The site on this fibrinogen C-terminal domain-containing protein, from the Pacific oyster Crassostrea gigas, posed a problem of mixed chemistry. Its loops and short helices set aromatic rings among charges of both signs, so a binder had to cover nonpolar surface while providing partners for the polar groups it buried.

Target sequence: MVFTGNDMLHRLTSLKPQELRVDMERFNGEKAYAVYSRFSVGDEASKYKLEVQGNSGNAGDSLDYNNNMKFSTRDQDNDRWDSSNCAVKYRSAGWFNDCYHANPNGEYADSEKTGGKYIYWYHWKNSVISLKSIQLMIRPRA

Starting binder, a nanobody: QVQLVESGGGLVQAEGSLRLSCLVSGDVLHLFPVGWYRQAPGKQREFVARIDMFGDTDYADSVRGRFTISKDNSKKTLYLQMGSLQPEDTAVYYCRLNAYRDYWGQGTQVTVSS

A model of the two together, with the target as the first chain:
Amino acid sequence: MVFTGNDMLHRLTSLKPQELRVDMERFNGEKAYAVYSRFSVGDEASKYKLEVQGNSGNAGDSLDYNNNMKFSTRDQDNDRWDSSNCAVKYRSAGWFNDCYHANPNGEYADSEKTGGKYIYWYHWKNSVISLKSIQLMIRPRA
Amino acid sequence: QVQLVESGGGLVQAEGSLRLSCLVSGDVLHLFPVGWYRQAPGKQREFVARIDMFGDTDYADSVRGRFTISKDNSKKTLYLQMGSLQPEDTAVYYCRLNAYRDYWGQGTQVTVSS
């Protein structure tokens, strides 16, 4: 499942440069966004390596820690946590370092909570409080 | 630039206690996992304990229940409380911060006498 989606992302991002936009909202109604003017996903041989560059917006850059990281799953540990597996600990998959400053695939919380498993974007207000919503969108760059 | 400085090592009798400190320069202790490793003479450096940005801790089996890792972000200090020390705990103890790259301290010697 995840590998199928990453093959598609690789094809899309290798055909034409892609921009990534991340929109987010806190439970108090505040909204913010981050843009990456260059977003690409490597091929399977690279373990679908993430490349993000050109951050802008008002949420800060919470993907920088995971730039150039390989994709990890519960069954394939490619992170930088030498004694364990981020994907196992947080029951997720992603481009993990040890582990991340943003967790867009994290467990949804129905109220503000803290914890590594929840959806958050740290550099927005230097906060680990869970978000009401997050949406990642890609589009071709002009 | 990030620097890590360990202190608190020394000579202690078996079953004794010792507290190690690691002062972390820069405002980074709250953002990255940080922990302790140790290396006895002639052996490979081994994992001891770590604490992440959420305060979650992990320990090597050999120290679980005897050692406690903690940190104080306001004092920029990582701690390792070592109890029930045994001669096999003798090693140079290193603090490590795992950010965009690894940062290591220079180490502090812990010697446990029988």

All structures and binding effects described here were predicted by computer, not measured. Numbering runs sequentially along each chain, without an antibody scheme.

Initially, the nanobody's CDR1 loop lay against the target's Tyr65, His101 and Tyr122, CDR2 reached its Trp81, Lys89 and Asp98, and CDR3 met its Asp64, Arg80 and Asp82. In each round, a script made substitutions in the template, the best design so far, against which the variant was ranked.

Arg50Phe + Arg101Gln, the first round, ranked lower. The binder's Arg50, in CDR2, had rested against the target's Trp81 and formed a salt bridge with its Asp98, whereas Arg101, in CDR3, only grazed the target's Arg80. The variant could not be placed reliably, but phenylalanine's inability to pair with a carboxylate was a plausible cause.

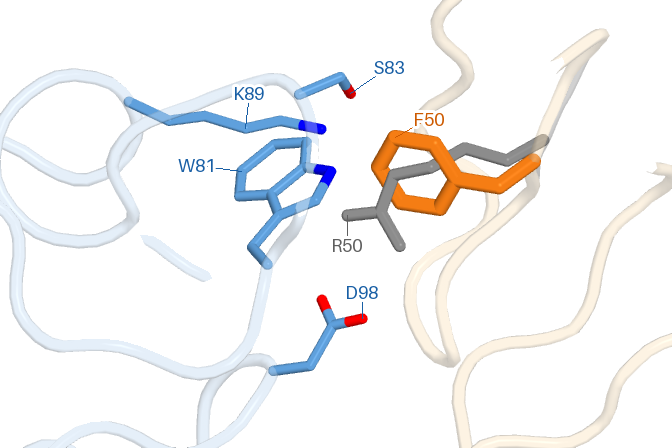
Arg50Phe near target Trp81 and Asp98, with the old side chain gray, the new orange and target residues blue. Dashes in these pictures mark polar contacts in a single prediction; the discussion ignores those that don't recur across predictions.

Phe32Met + Arg50Leu also ranked worse, with an uncertain binding geometry. Methionine replaced a CDR1 ring lying against the target's Tyr65 and His101, while leucine again left the target's Asp98 without its salt-bridge partner.

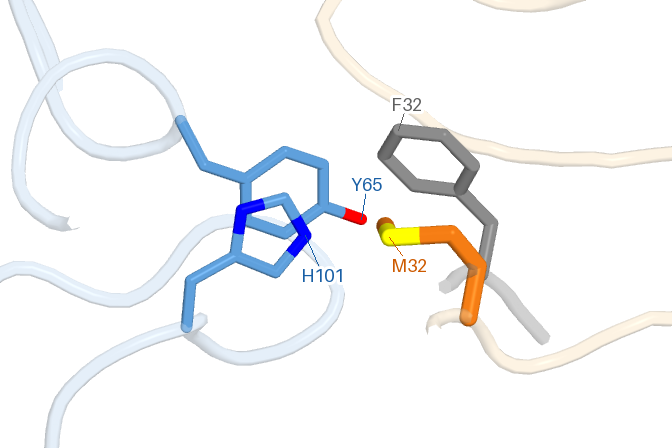
Phe32Met beside target Tyr65 and His101.

Arg50Leu + Ala99Met came out behind in the prediction, without a dependable structure. The binder's Ala99, in CDR3, had hydrogen-bonded to the target's Arg80 through its backbone. Methionine might have crowded that approach, although the recurring loss of Arg50 could have sufficed.

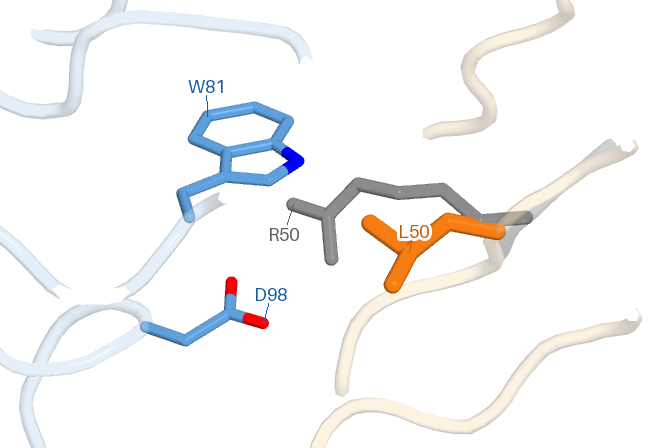
Arg50Leu beside target Trp81 and Asp98.

Asn98Glu + Tyr100Arg, both in CDR3, ranked lower and left the docking unresolved. The binder's Asn98 had hydrogen-bonded to the target's Tyr65, Arg80 and Asp98, and its Tyr100 had covered the target's Asp64 and Tyr65. Glutamate may have been repelled by Asp98, and arginine sacrificed the ring.

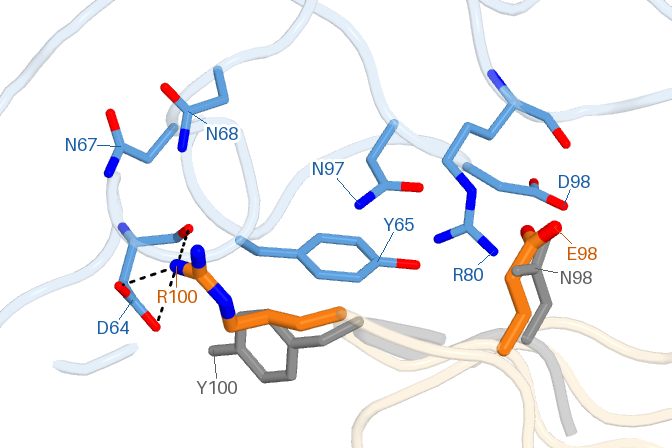
Asn98Glu + Tyr100Arg among target Asp64, Tyr65, Arg80 and Asp98.

Asp58Trp + Tyr100Leu ranked worse, again with no trustworthy placement. Tryptophan added bulk in CDR2, where aspartate had only brushed the target's Trp81 and Lys89. Leucine removed both the flat ring and the hydroxyl bonded to the target's Asp64.

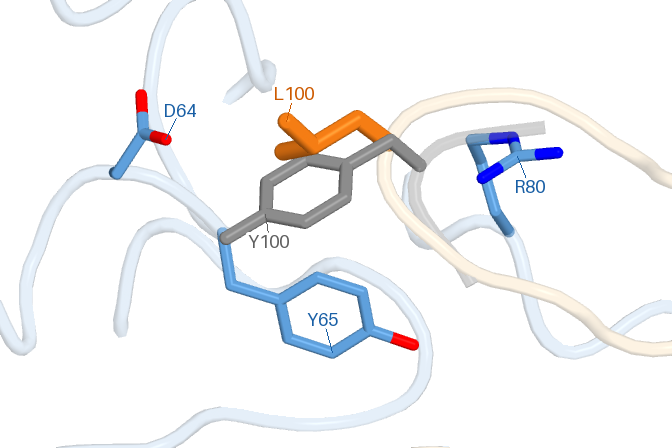
Tyr100Leu near target Asp64 and Tyr65.

With Phe32Asp + Asn98Trp, the design fell behind and its orientation was doubtful. A charge replaced the ring against the target's Tyr65 and His101, and a large indole replaced the compact amide beside its Arg80. Either could have disturbed the fit.

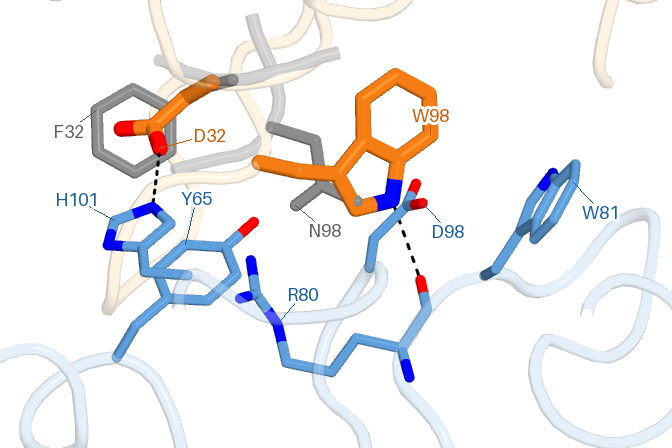
Phe32Asp + Asn98Trp near target Tyr65, Arg80, Asp98 and His101.

Phe54His + Tyr100Phe ranked higher and became the template. In CDR2, histidine lost phenylalanine's contact with the target's Gly115, kept those with Gly116, Tyr120 and Val128, and added a hydrogen bond to Tyr120. The binder's Phe100 still covered the target's Asp64 and Tyr65 but no longer hydrogen-bonded to Asp64. The new bond from His54 may have helped, though neither substitution was tested alone.

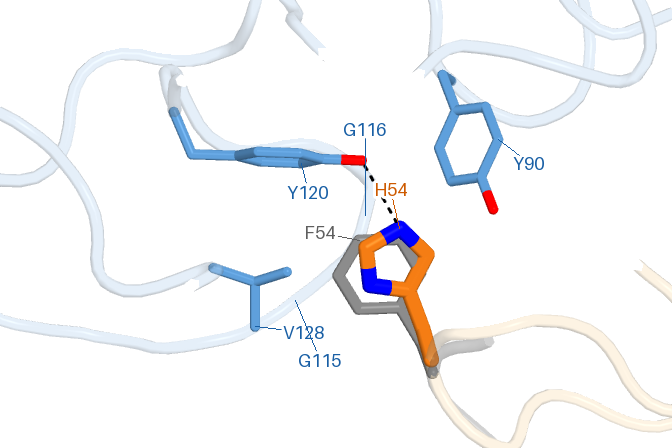
Phe54His among target Gly115, Gly116, Tyr120 and Val128.

Phe32His + Phe100Tyr ranked about level, leaving the template unchanged. Histidine preserved the contacts with the target's Tyr65 and His101, and tyrosine restored the hydrogen bond to its Asp64, while the binder's Met53 lost touch with His101. The hydroxyl brought no evident net benefit in this pairing.

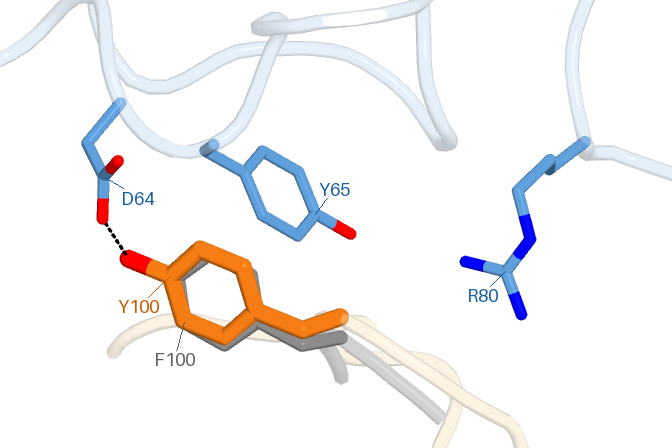
Phe100Tyr beside target Asp64 and Tyr65.

Leu31Glu + Asn98Arg likewise left the ranking much as it was, and was not kept. In CDR1, glutamate retained leucine's contacts with the target's His101 and Tyr122 and added a hydrogen bond to His123. Arginine formed a salt bridge with the target's Asp98 but brought positive charge close to its Arg80, so attraction and repulsion may have cancelled.

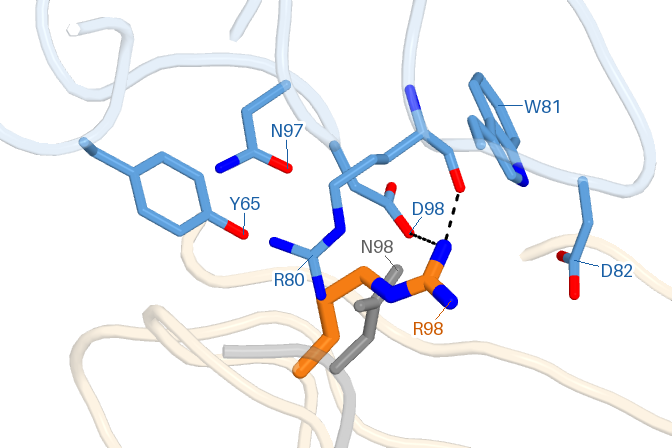
Asn98Arg near target Arg80 and Asp98.

Arg50Glu + Asp56Glu ranked far lower, with no credible complex. Charge reversal at the binder's position 50 probably turned attraction to the target's Asp98 into repulsion. The second substitution lengthened a CDR2 acid already paired with the target's Lys89.

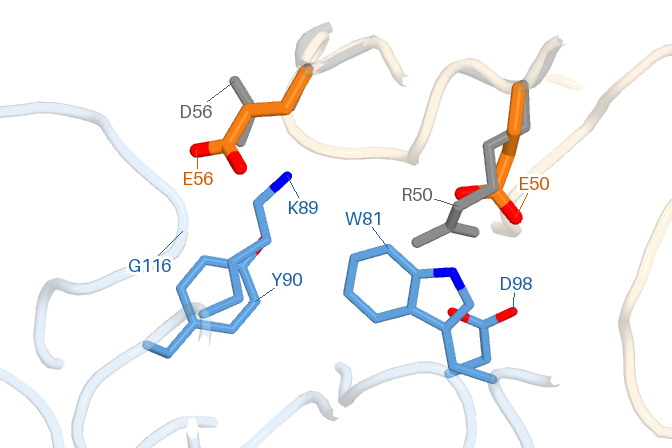
Arg50Glu + Asp56Glu, laid onto the template's pose, near target Trp81, Lys89 and Asp98.

His30Tyr + Arg50His came out roughly even, so the template stood. In CDR1, tyrosine leaned on the target's Tyr122, which histidine had hardly reached. The binder's His50 stayed against the target's Trp81 and hydrogen-bonded to its Asp98. Unlike phenylalanine, leucine or glutamate, histidine could donate to that carboxylate, suggesting that a full salt bridge was dispensable.

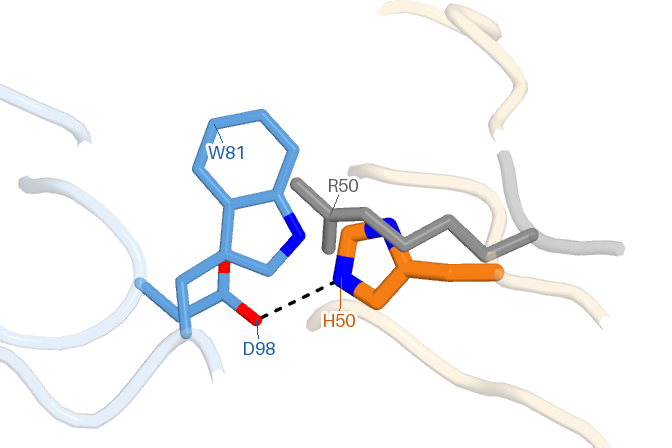
Arg50His beside target Trp81 and Asp98.

Leu31Val + Asp52Glu came out far behind in the prediction and could not be positioned with confidence. Valine put a branch next to the backbone that had hydrogen-bonded to the target's His101. The template's Asp52, in CDR2, only skimmed the target's Lys89 and Tyr90, so the old contacts scarcely explained so large a drop.

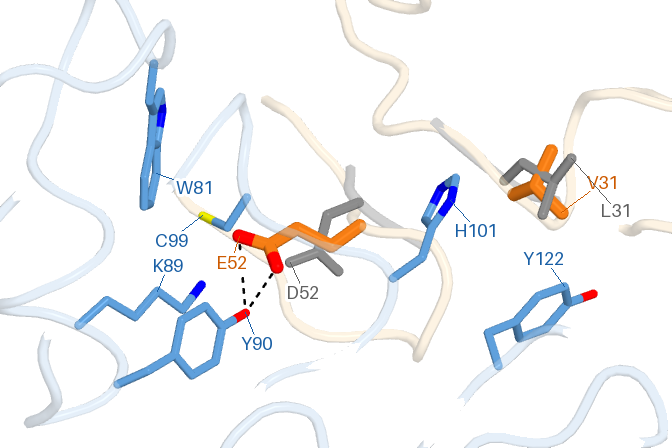
Leu31Val + Asp52Glu near target Lys89, Tyr90, His101 and Tyr122.

Phe32Ile + Asp52Glu ranked worse, its geometry also uncertain. Branched isoleucine may have fitted poorly against the target's Tyr65 and His101. Yet this second setback with Glu52 hinted that the longer acid lacked room.

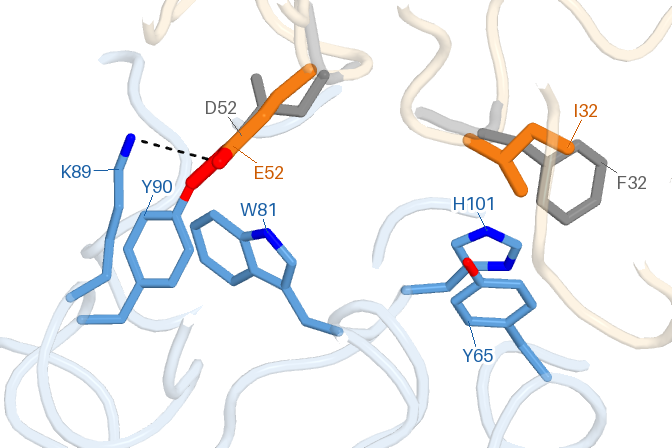
Phe32Ile + Asp52Glu near target Tyr65, Lys89, Tyr90 and His101.

For Leu31His + Pro33Tyr, the ranking was far lower and the structure unreliable. The binder's Pro33 had sat against the target's Asp98, near Leu31's hold on His101 and Tyr122. Adding aromatic rings while removing proline's constraint may have reshaped CDR1.

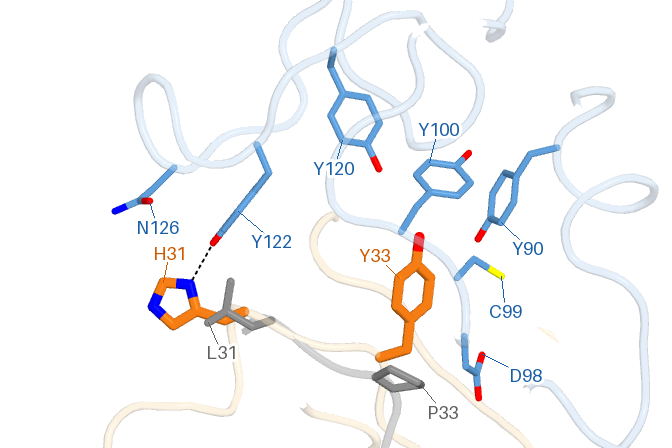
Leu31His + Pro33Tyr near target Asp98 and Tyr122.

Asp56Trp + Ala99Asn ranked far worse, with no settled binding mode. Tryptophan could not maintain the salt bridge to the target's Lys89, and asparagine enlarged a residue whose backbone had bonded to its Arg80.

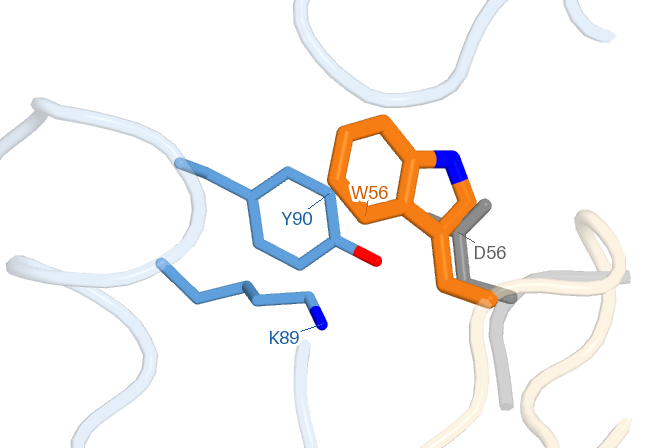
Asp56Trp beside target Lys89 and Tyr90.

Asp58Glu + Asp102Ser ranked far higher and was carried forward. Where aspartate had hardly met the target's Trp81, the longer glutamate hydrogen-bonded to both Trp81 and Ser83. Serine, in CDR3, gave up a salt bridge and only grazed the target's Arg80. The extra reach offered the readiest explanation, though the substitutions were not separated.

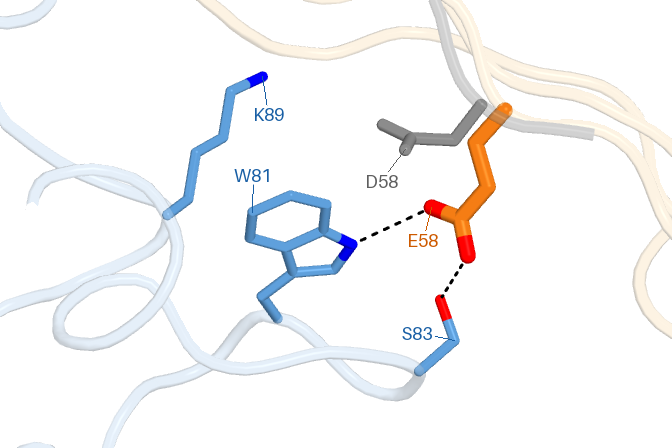
Asp58Glu beside target Trp81 and Ser83.

Pro33Thr + Glu58Gly + Ala99Val + Phe100Leu came out far behind, without a convincing placement. It removed the side chain newly bonded to the target's Trp81 and Ser83, the proline against its Asp98 and the ring over its Tyr65, and added bulk near its Arg80. No single cause could be assigned.

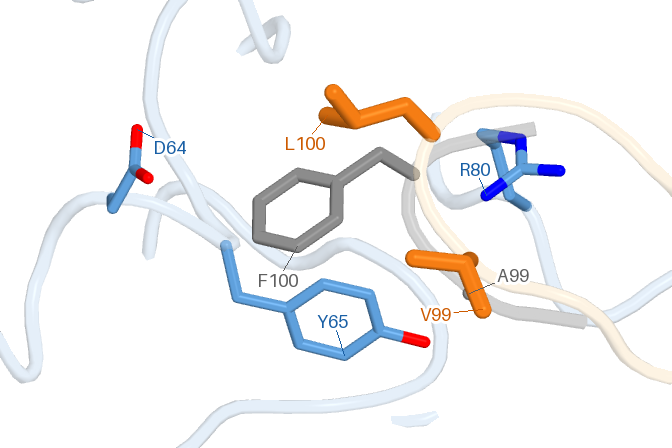
Ala99Val + Phe100Leu, laid onto the template's pose, near target Asp64, Tyr65 and Arg80.

Leu31Ser + Phe32Met + Ala99Gly + Phe100Trp ranked better and became the template. Serine and methionine kept their predecessors' contacts with the target's Tyr65, His101 and Tyr122, which pointed to Arg50Leu as the likelier liability in the second round. Glycine added a backbone hydrogen bond to the target's Asn97, perhaps through greater flexibility. Tryptophan hydrogen-bonded to the target's Asp64 but lost contact with Tyr65. Elsewhere, the binder's His30 settled against the target's Tyr122, while His54 lost its Tyr120 bond and Val128 contact. The gain belonged to the combination.

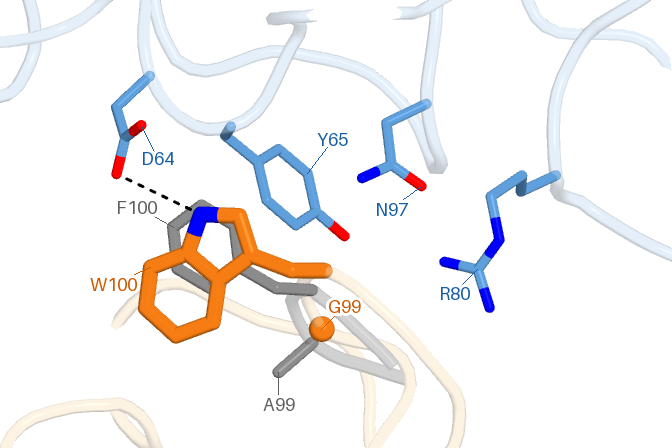
Ala99Gly + Phe100Trp near target Asp64, Arg80 and Asn97.

This design was the best overall, ranking far above the start with a confidently predicted interface. It carried Leu31Ser + Phe32Met + Phe54His + Asp58Glu + Ala99Gly + Tyr100Trp + Asp102Ser.

Its sequence: QVQLVESGGGLVQAEGSLRLSCLVSGDVLHSMPVGWYRQAPGKQREFVARIDMHGDTEYADSVRGRFTISKDNSKKTLYLQMGSLQPEDTAVYYCRLNGWRSYWGQGTQVTVSS

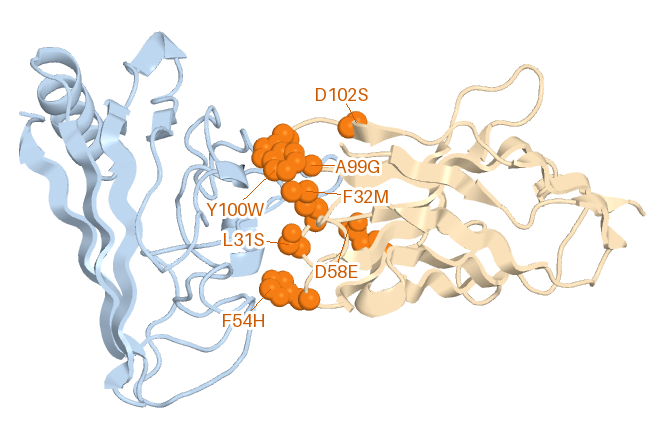
The final complex, with the target pale blue, the binder pale orange and side chains differing from the start as orange spheres.

The predictions favored a binder with a hydrogen-bond donor at position 50, arginine or histidine, facing the target's Trp81 and Asp98. The best design also held Asp52 and Asp56 against the target's Lys89, Glu58 reaching its Ser83, His54 against its Gly116, and Arg96 paired with its Asp82. In CDR3, the favored pattern was asparagine at 98 (arginine was tolerated), a small residue at 99 for backbone bonding to the target's Arg80, and an aromatic ring at 100 beside its Asp64. In CDR1, the higher-ranking designs kept Pro33, a backbone bond from position 31 to the target's His101, and phenylalanine or methionine at 32 against its Tyr65.

The choices to avoid, inferred only from combined substitutions, were nonpolar or acidic residues at binder position 50, a longer acid at 52, replacement of Pro33 or Asp56, anything larger than alanine at 99, and a nonaromatic side chain at 100.